The binder, an antibody Fv, covers a surface of the DUF5348 domain-containing protein from Flavobacteriales that comprises a short acidic helix, its flanking loops and parts of nearby strands. All structures and changes in binding described here come from computation, not measurement.

Target sequence: MAELKFKEGDKVVMHSCYEAELEEYKGKIWICIEDSFTAKWGEECVFLEGFSGCFDCKYLTLVKL

Starting design: VH: QVQLQQPGSELVRPGASVKLSCKASGYTFTWSDVHWVKQRPGQGLEWIGNIFAAYSITNYNEKFKRKATLTVDTSSNTAYMELSSLTSEDSAVYFCTVNAGEYWGQGTSVTVSS VL: DVVMTQTPLSLPVSLGDQASISCRSSQSYLNSNGENLVHWYLQKPGQSPKLLIYKVSNLDSGVPDRFSGSGSGTDFTLKISRVEAEDLGVYFCSQDFGSHITFGGGTKLEIK

Binder residues carry the prefix H: or L: for the heavy or light chain, and target residues carry none. Numbering is sequential along each chain and follows no antibody convention. Each variant is built on and compared with the parent sequence, the best design up to that point.

## Variant 1: H:Asp33→Gln

H:Asp33→Gln, placed in the starting design, is predicted to shift binding favorably. Both residues at this CDR-H1 position rest against His15 and Glu21 and hydrogen-bond to the Ser16 backbone. With the contacts unchanged, a plausible explanation is that the neutral amide removes a negative charge beside Glu21. The substitution is carried forward.

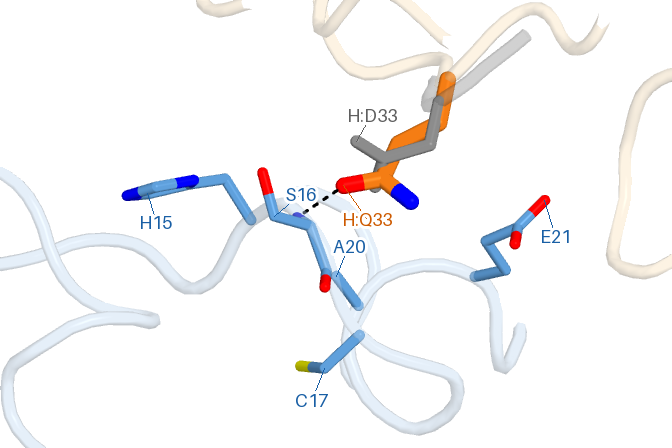
H:Asp33→Gln near His15, Ser16 and Glu21, with the old side chain in gray, the new one in orange and target residues in blue. Throughout, dashed lines are the polar contacts of just the one model drawn; the text counts only contacts that most of the models share.

## Variant 2: L:Ser32→Pro

When L:Ser32→Pro is introduced, the modelled complex is tighter. Serine in CDR-L1 only grazes the target, whereas proline packs against Phe51 and Phe55, which suggests that its nonpolar ring better suits this aromatic patch. L:Asp96 also gains packing with Tyr18, and L:Ser99 with Ser16. Proline joins the parent sequence.

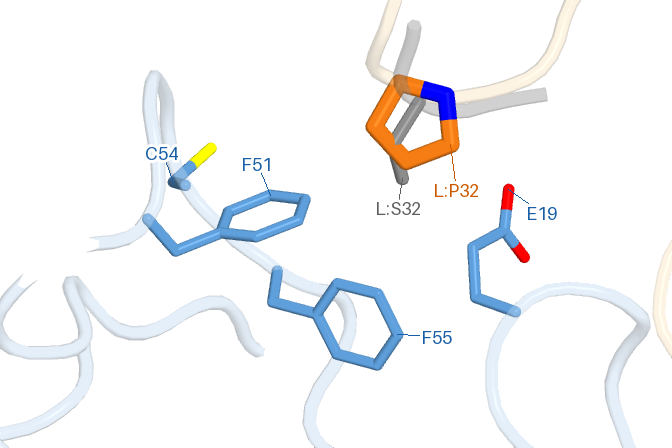
L:Ser32→Pro beside Phe51 and Phe55.

## Variant 3: H:Tyr55→Val

In predicted binding, the H:Tyr55→Val variant is severely impaired. The CDR-H2 tyrosine lies against Thr61 and Lys64 and hydrogen-bonds to the Lys64 backbone. Valine, shorter and without a polar group, hardly reaches Thr61, and L:Asp96 loses its contact with Tyr18. Hydrophobicity alone appears insufficient here, and tyrosine is retained.

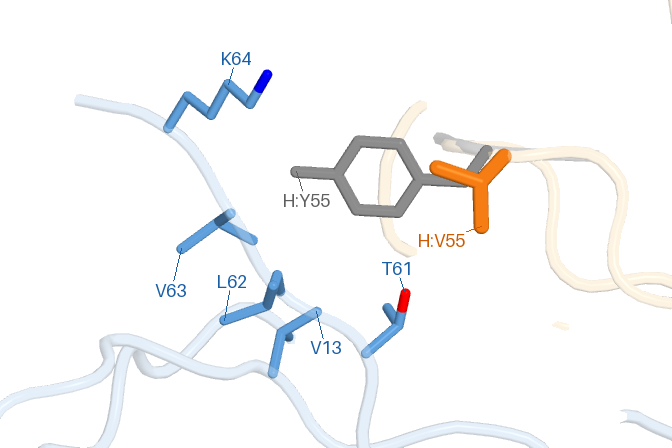
H:Tyr55→Val near Thr61 and Lys64.

## Variant 4: H:Asn99→Lys/L:Leu37→Ile

With H:Asn99→Lys/L:Leu37→Ile, affinity is expected to decrease sharply. The CDR-H3 asparagine makes a backbone hydrogen bond to Glu21 and also hydrogen-bonds to Lys26, and lysine trades these for a salt bridge with Glu23. Isoleucine in CDR-L1 still meets Tyr18, but L:Asp96 and L:Ser99 lose their packing. The salt bridge apparently fails to compensate, although the two substitutions cannot be judged separately. Neither is kept.

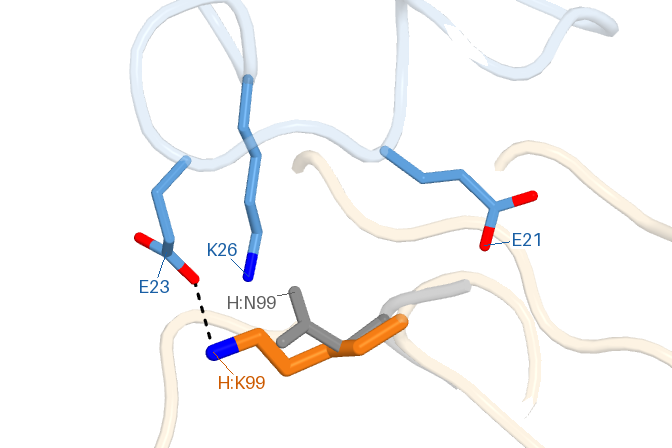
H:Asn99→Lys among Glu21, Glu23 and Lys26.

## Variant 5: H:Tyr55→Asp/L:Gly98→Arg

With H:Tyr55→Asp/L:Gly98→Arg, the binder is predicted to rank far below the parent sequence. Aspartate hydrogen-bonds to Thr61 but gives up the ring's packing and the bond to Lys64. Arginine in CDR-L3, like glycine, only brushes the target, and H:Asn99 loses its backbone bond to Glu21. Given the valine result, removing tyrosine could suffice to explain the decline, though arginine may contribute. The pair is discarded.

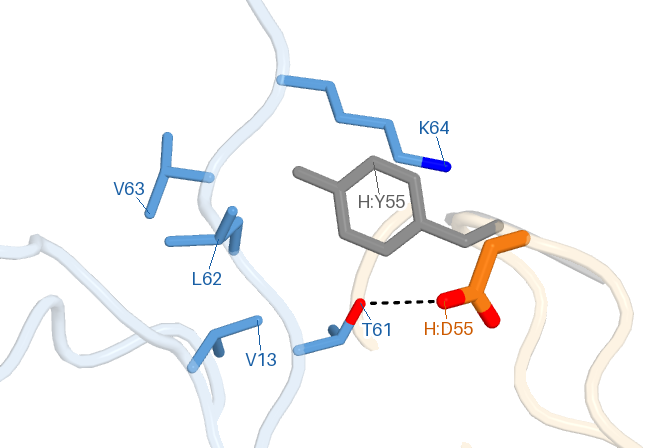
H:Tyr55→Asp near Thr61 and Lys64.

## Variant 6: H:Gly101→Arg/L:Pro32→Met

H:Gly101→Arg/L:Pro32→Met, placed in the parent sequence, shifts computed binding favorably. Glycine in CDR-H3 has no stable contact, while arginine forms a salt bridge with Glu21. Methionine keeps Phe55 and exchanges Phe51 for Asp56. The backbone bond from H:Asn99 to Glu21 is lost. Charge pairing with the acidic helix is an attractive explanation, but neither substitution is tested alone. Both are carried forward.

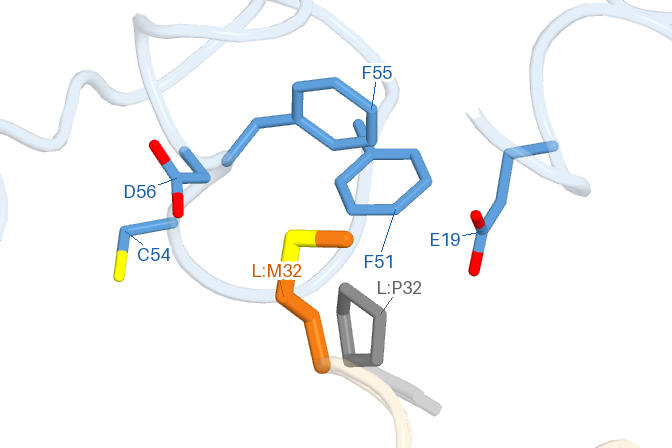
L:Pro32→Met beside Phe51, Phe55 and Asp56.

## Variant 7: H:Ser32→Arg/H:Ile57→Val

When H:Ser32→Arg/H:Ile57→Val is introduced, the predicted complex is much weaker. The CDR-H1 serine lightly touches Lys26, whereas arginine presses against it, bringing two positive charges together. In CDR-H2, valine is one carbon smaller than isoleucine and loses the packing on His15 and Thr61. H:Gln33 also leaves His15 while gaining a hydrogen bond to Glu21. Repulsion and looser packing may both contribute, and the parent sequence stands.

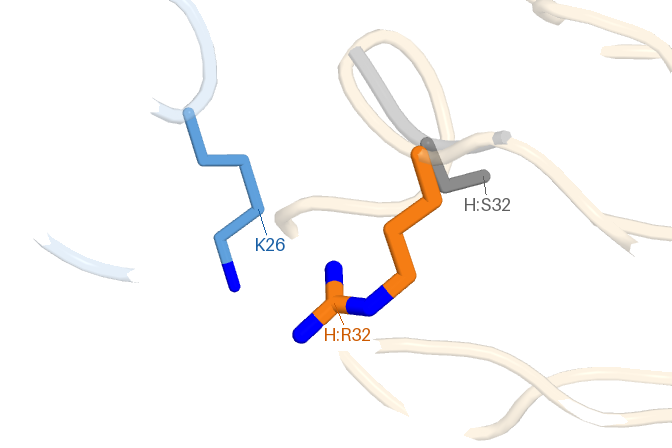
H:Ser32→Arg next to Lys26.

## Variant 8: H:Tyr55→Arg

In modelled binding, the H:Tyr55→Arg variant is strongly impaired. The contacts with Thr61 and Lys64 disappear, arginine finds no lasting partner, and the binder shifts its pose. Arginine has length and hydrogen-bond donors, so the result suggests that these cannot replace the flat ring that helps seat the binder. Tyrosine stays.

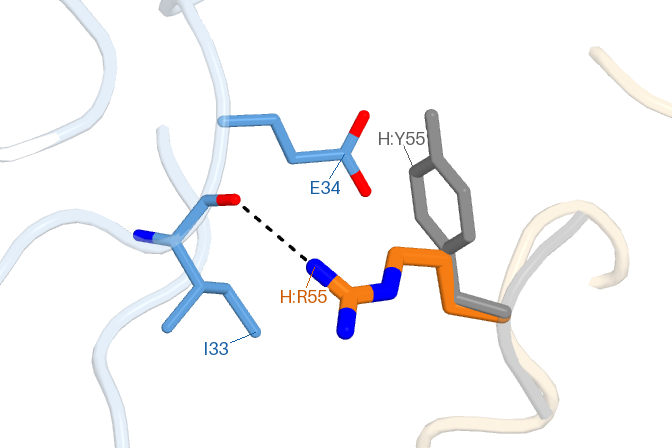
H:Tyr55→Arg near Ile33 and Glu34, with the old binder superposed on the new pose.

## Variant 9: L:Lys55→Val

With L:Lys55→Val, affinity is expected to stay about the same. Both side chains at this CDR-L2 position pack against Tyr18. The contact therefore seems to need only some aliphatic surface, with little role for the positive charge. Lysine remains in the parent sequence.

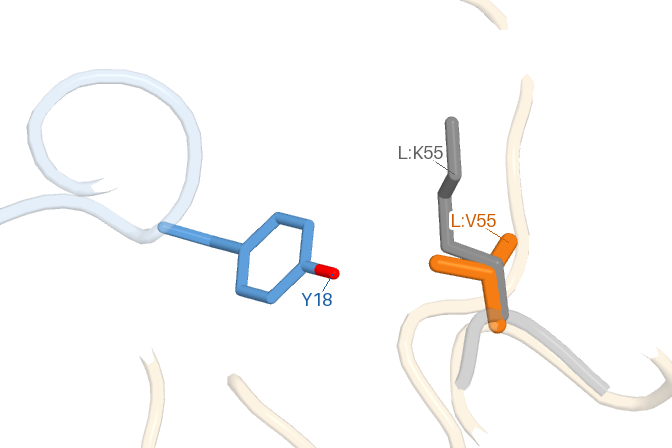
L:Lys55→Val against Tyr18.

## Variant 10: L:Met32→Gln

With L:Met32→Gln, the binder is predicted to rank alongside the parent sequence. Glutamine, similar in length but more polar, keeps Phe55 and loses Asp56. Nearby, L:Asn31 gains packing with Glu19, and L:Glu35 no longer lies close to the like charge of Glu19. These small changes may offset one another, and methionine is retained.

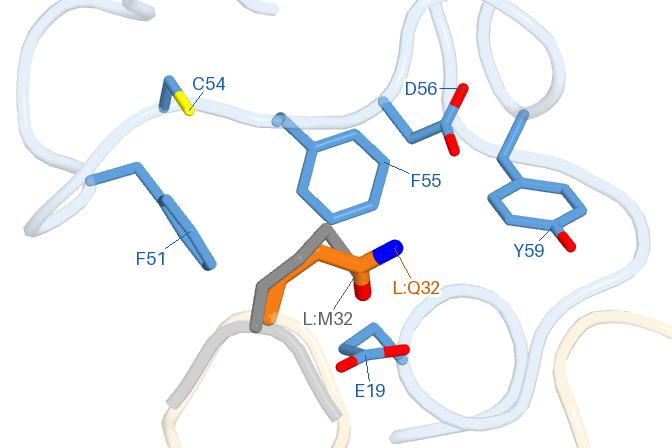
L:Met32→Gln near Glu19, Phe55 and Asp56.

## Variant 11: H:Thr30→Tyr/L:Met32→Tyr

H:Thr30→Tyr/L:Met32→Tyr, placed in the parent sequence, is predicted to shift binding favorably. Neither residue at H:30, in CDR-H1, makes a persistent contact. L:Tyr32 exchanges methionine's contacts with Phe55 and Asp56 for packing on Glu19 and Phe51 and a hydrogen bond to Tyr25. The close approach of L:Glu35 to Glu19 also disappears, as it does with glutamine. The contacts point to the ring and hydroxyl of L:Tyr32, but no variant isolates its effect. Both tyrosines are carried forward.

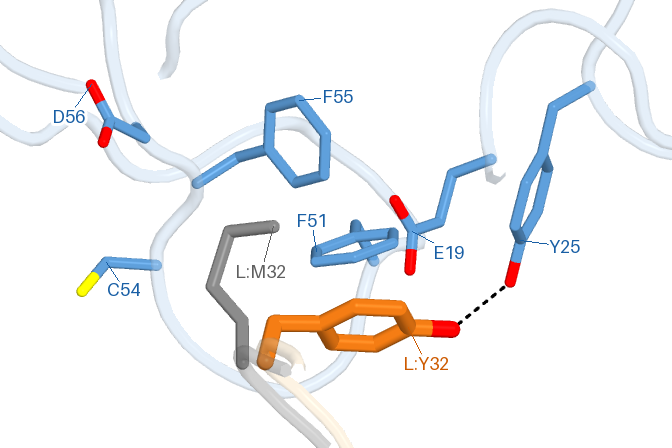
L:Met32→Tyr among Glu19, Tyr25, Phe51 and Phe55.

## Variant 12: H:Ala100→Leu/L:Leu37→Ile

When H:Ala100→Leu/L:Leu37→Ile is introduced, the computed complex is weaker. Leucine in CDR-H3 preserves alanine's packing on Tyr18 and Glu21 and its backbone bond to Glu21, and isoleucine still contacts Tyr18. The differences lie elsewhere. H:Gln33 loses His15 while gaining contacts with Ser16 and Glu21, L:Tyr32 gains Phe55 but loses its bond to Tyr25, and L:Asp96 leaves Tyr18. Added bulk or altered branching around Tyr18 may displace these neighbors. Neither substitution is kept.

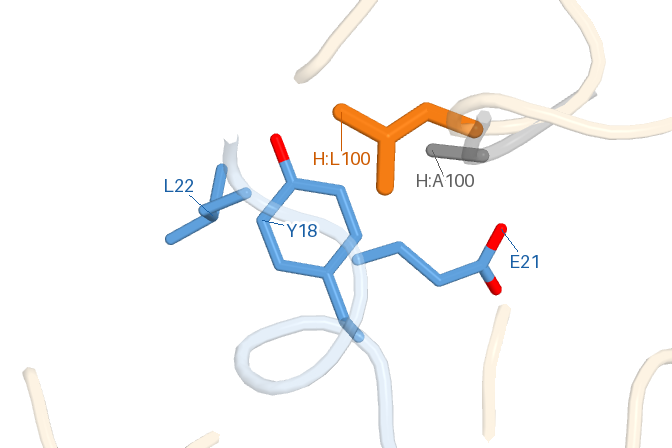
H:Ala100→Leu beside Tyr18 and Glu21.

## Variant 13: L:Tyr54→Arg

In predicted binding, the L:Tyr54→Arg variant is essentially unchanged. This framework position makes only glancing contact with Tyr18 whichever residue occupies it, and is probably too peripheral for the exchange of ring for charge to matter. The parent sequence keeps tyrosine.

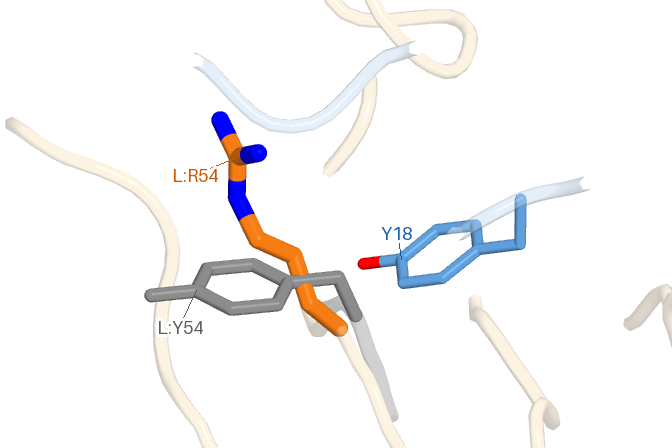
L:Tyr54→Arg near Tyr18.

## Variant 14: H:Asn99→Trp/L:Leu37→Tyr

With H:Asn99→Trp/L:Leu37→Tyr, affinity is expected to decrease. Tryptophan packs on Glu23 but lacks the backbone bond to Glu21 that asparagine again makes in this parent sequence. L:Tyr37 keeps Tyr18 and adds packing and a hydrogen bond with Glu19, yet L:Asn31 loses its own bond to Glu19 and L:Tyr32 its bond to Tyr25. The larger side chains seem to gain contacts at the expense of existing ones, and the pair is dropped.

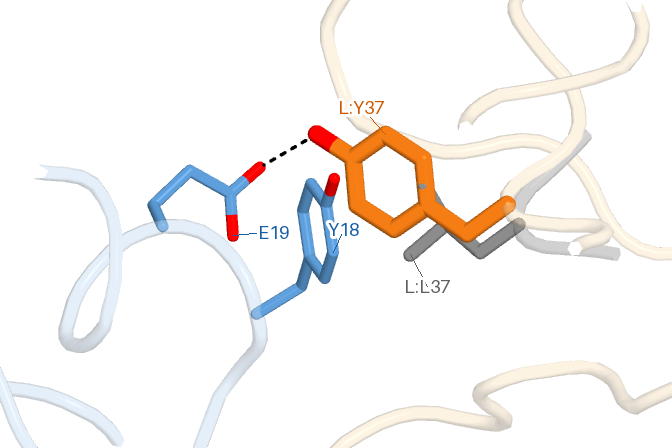
L:Leu37→Tyr beside Tyr18 and Glu19.

## Variant 15: L:Asp96→Phe

With L:Asp96→Phe, the binder is predicted to rank below the parent sequence. Both residues at this CDR-L3 position pack on Tyr18, so the contacts do not explain the decline. The ring may be too bulky, or aspartate may support the loop's shape. Aspartate is retained.

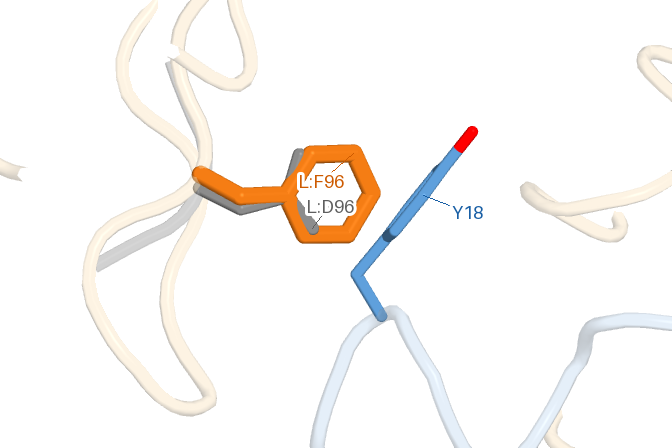
L:Asp96→Phe against Tyr18.

## Variant 16: H:Tyr55→Lys/H:Arg101→Ser

H:Tyr55→Lys/H:Arg101→Ser, placed in the parent sequence, shifts predicted binding very unfavorably. The variant yields no reliable pose, so its contacts cannot be described. It removes both the tyrosine that engages Thr61 and Lys64 and the arginine that pairs with Glu21. The outcome agrees with the other replacements of H:Tyr55 and says little about H:Arg101 alone. Both residues stay.

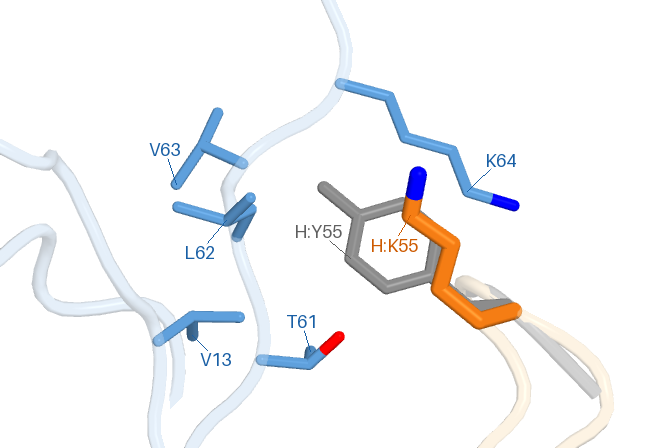
H:Tyr55→Lys near Thr61 and Lys64, with the variant superposed on the earlier design's pose.

## Variant 17: H:Phe52→Leu/L:Gly98→Pro

When H:Phe52→Leu/L:Gly98→Pro is introduced, the modelled complex is much weaker. The CDR-H2 phenylalanine packs on Val13 and His15, whereas leucine only skims Met14 and His15. Proline gains packing on Tyr59, but L:Ser99 loses its packing on Ser16 and L:Asp96 comes close to the like charge of Glu21. H:Gln33 trades His15 for a bond to the Cys17 backbone, and H:His35 gains packing on Glu21. Loss of the ring, distortion of CDR-L3 by proline, or both could be responsible. Neither substitution is adopted.

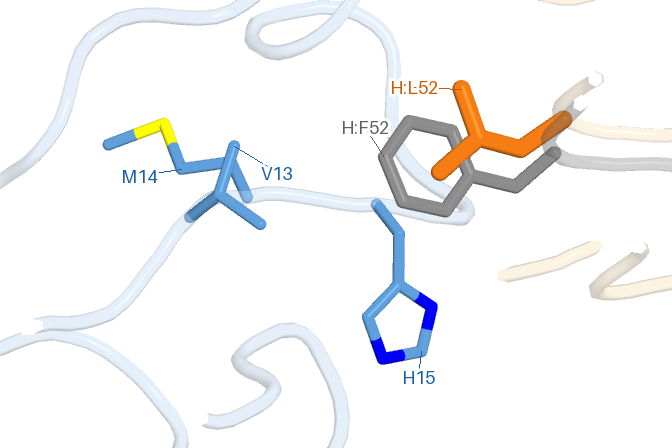
H:Phe52→Leu near Val13, Met14 and His15.

## The final design

The best design overall is variant 11, which differs from the start by H:Thr30→Tyr/H:Asp33→Gln/H:Gly101→Arg/L:Ser32→Tyr. It is predicted to bind far better than the starting design, and its interface is modelled with confidence.

Final sequence: VH: QVQLQQPGSELVRPGASVKLSCKASGYTFYWSQVHWVKQRPGQGLEWIGNIFAAYSITNYNEKFKRKATLTVDTSSNTAYMELSSLTSEDSAVYFCTVNAREYWGQGTSVTVSS VL: DVVMTQTPLSLPVSLGDQASISCRSSQSYLNYNGENLVHWYLQKPGQSPKLLIYKVSNLDSGVPDRFSGSGSGTDFTLKISRVEAEDLGVYFCSQDFGSHITFGGGTKLEIK

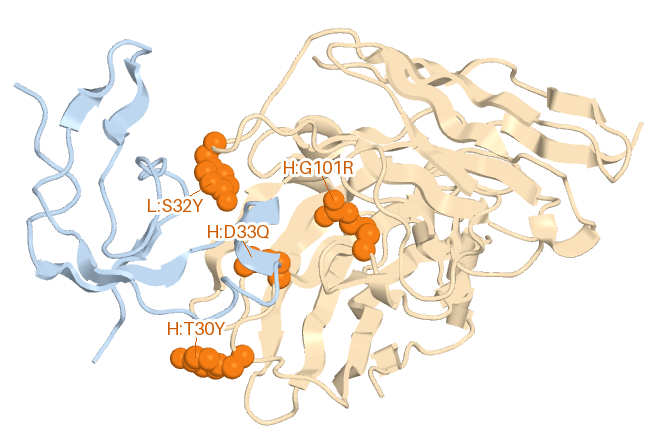
The whole final complex, with the target in pale blue, the binder in pale orange and the side chains that differ from the start as orange spheres.

## What the target favors

The predictions most clearly favor tyrosine at H:55, where it packs on Thr61 and Lys64 and bonds to the Lys64 backbone. Every variant that replaces it fares far worse. Beside it, H:Trp31, H:Phe52 and H:Ile57 cover Val13, His15 and neighboring residues with large nonpolar side chains. Shrinking either of the last two accompanies a large predicted loss, though only in paired substitutions.

Around Glu21, the predictions favor neutral hydrogen-bonding or positive groups: H:Gln33, H:His35 and H:Arg101, supported by the backbones of H:Asn99 and H:Ala100. Tyr18 is enclosed by H:Ala100, L:Leu37, L:His39, L:Lys55 and L:Asp96, and none of the bulkier replacements tried there yields a predicted gain. At L:32, they favor a side chain that reaches Phe51 or Phe55, with the tyrosine of the best design also bonding to Tyr25. L:54 and L:55 tolerate the changes tried.

The computed results argue against negative charge beside Glu21 and against extra bulk at L:96. With less certainty, they also disfavor positive charge against Lys26, large residues at H:99 and H:100, and replacement of L:Gly98. A new salt bridge or hydrogen bond does not by itself ensure a predicted gain, particularly when established contacts are lost with it.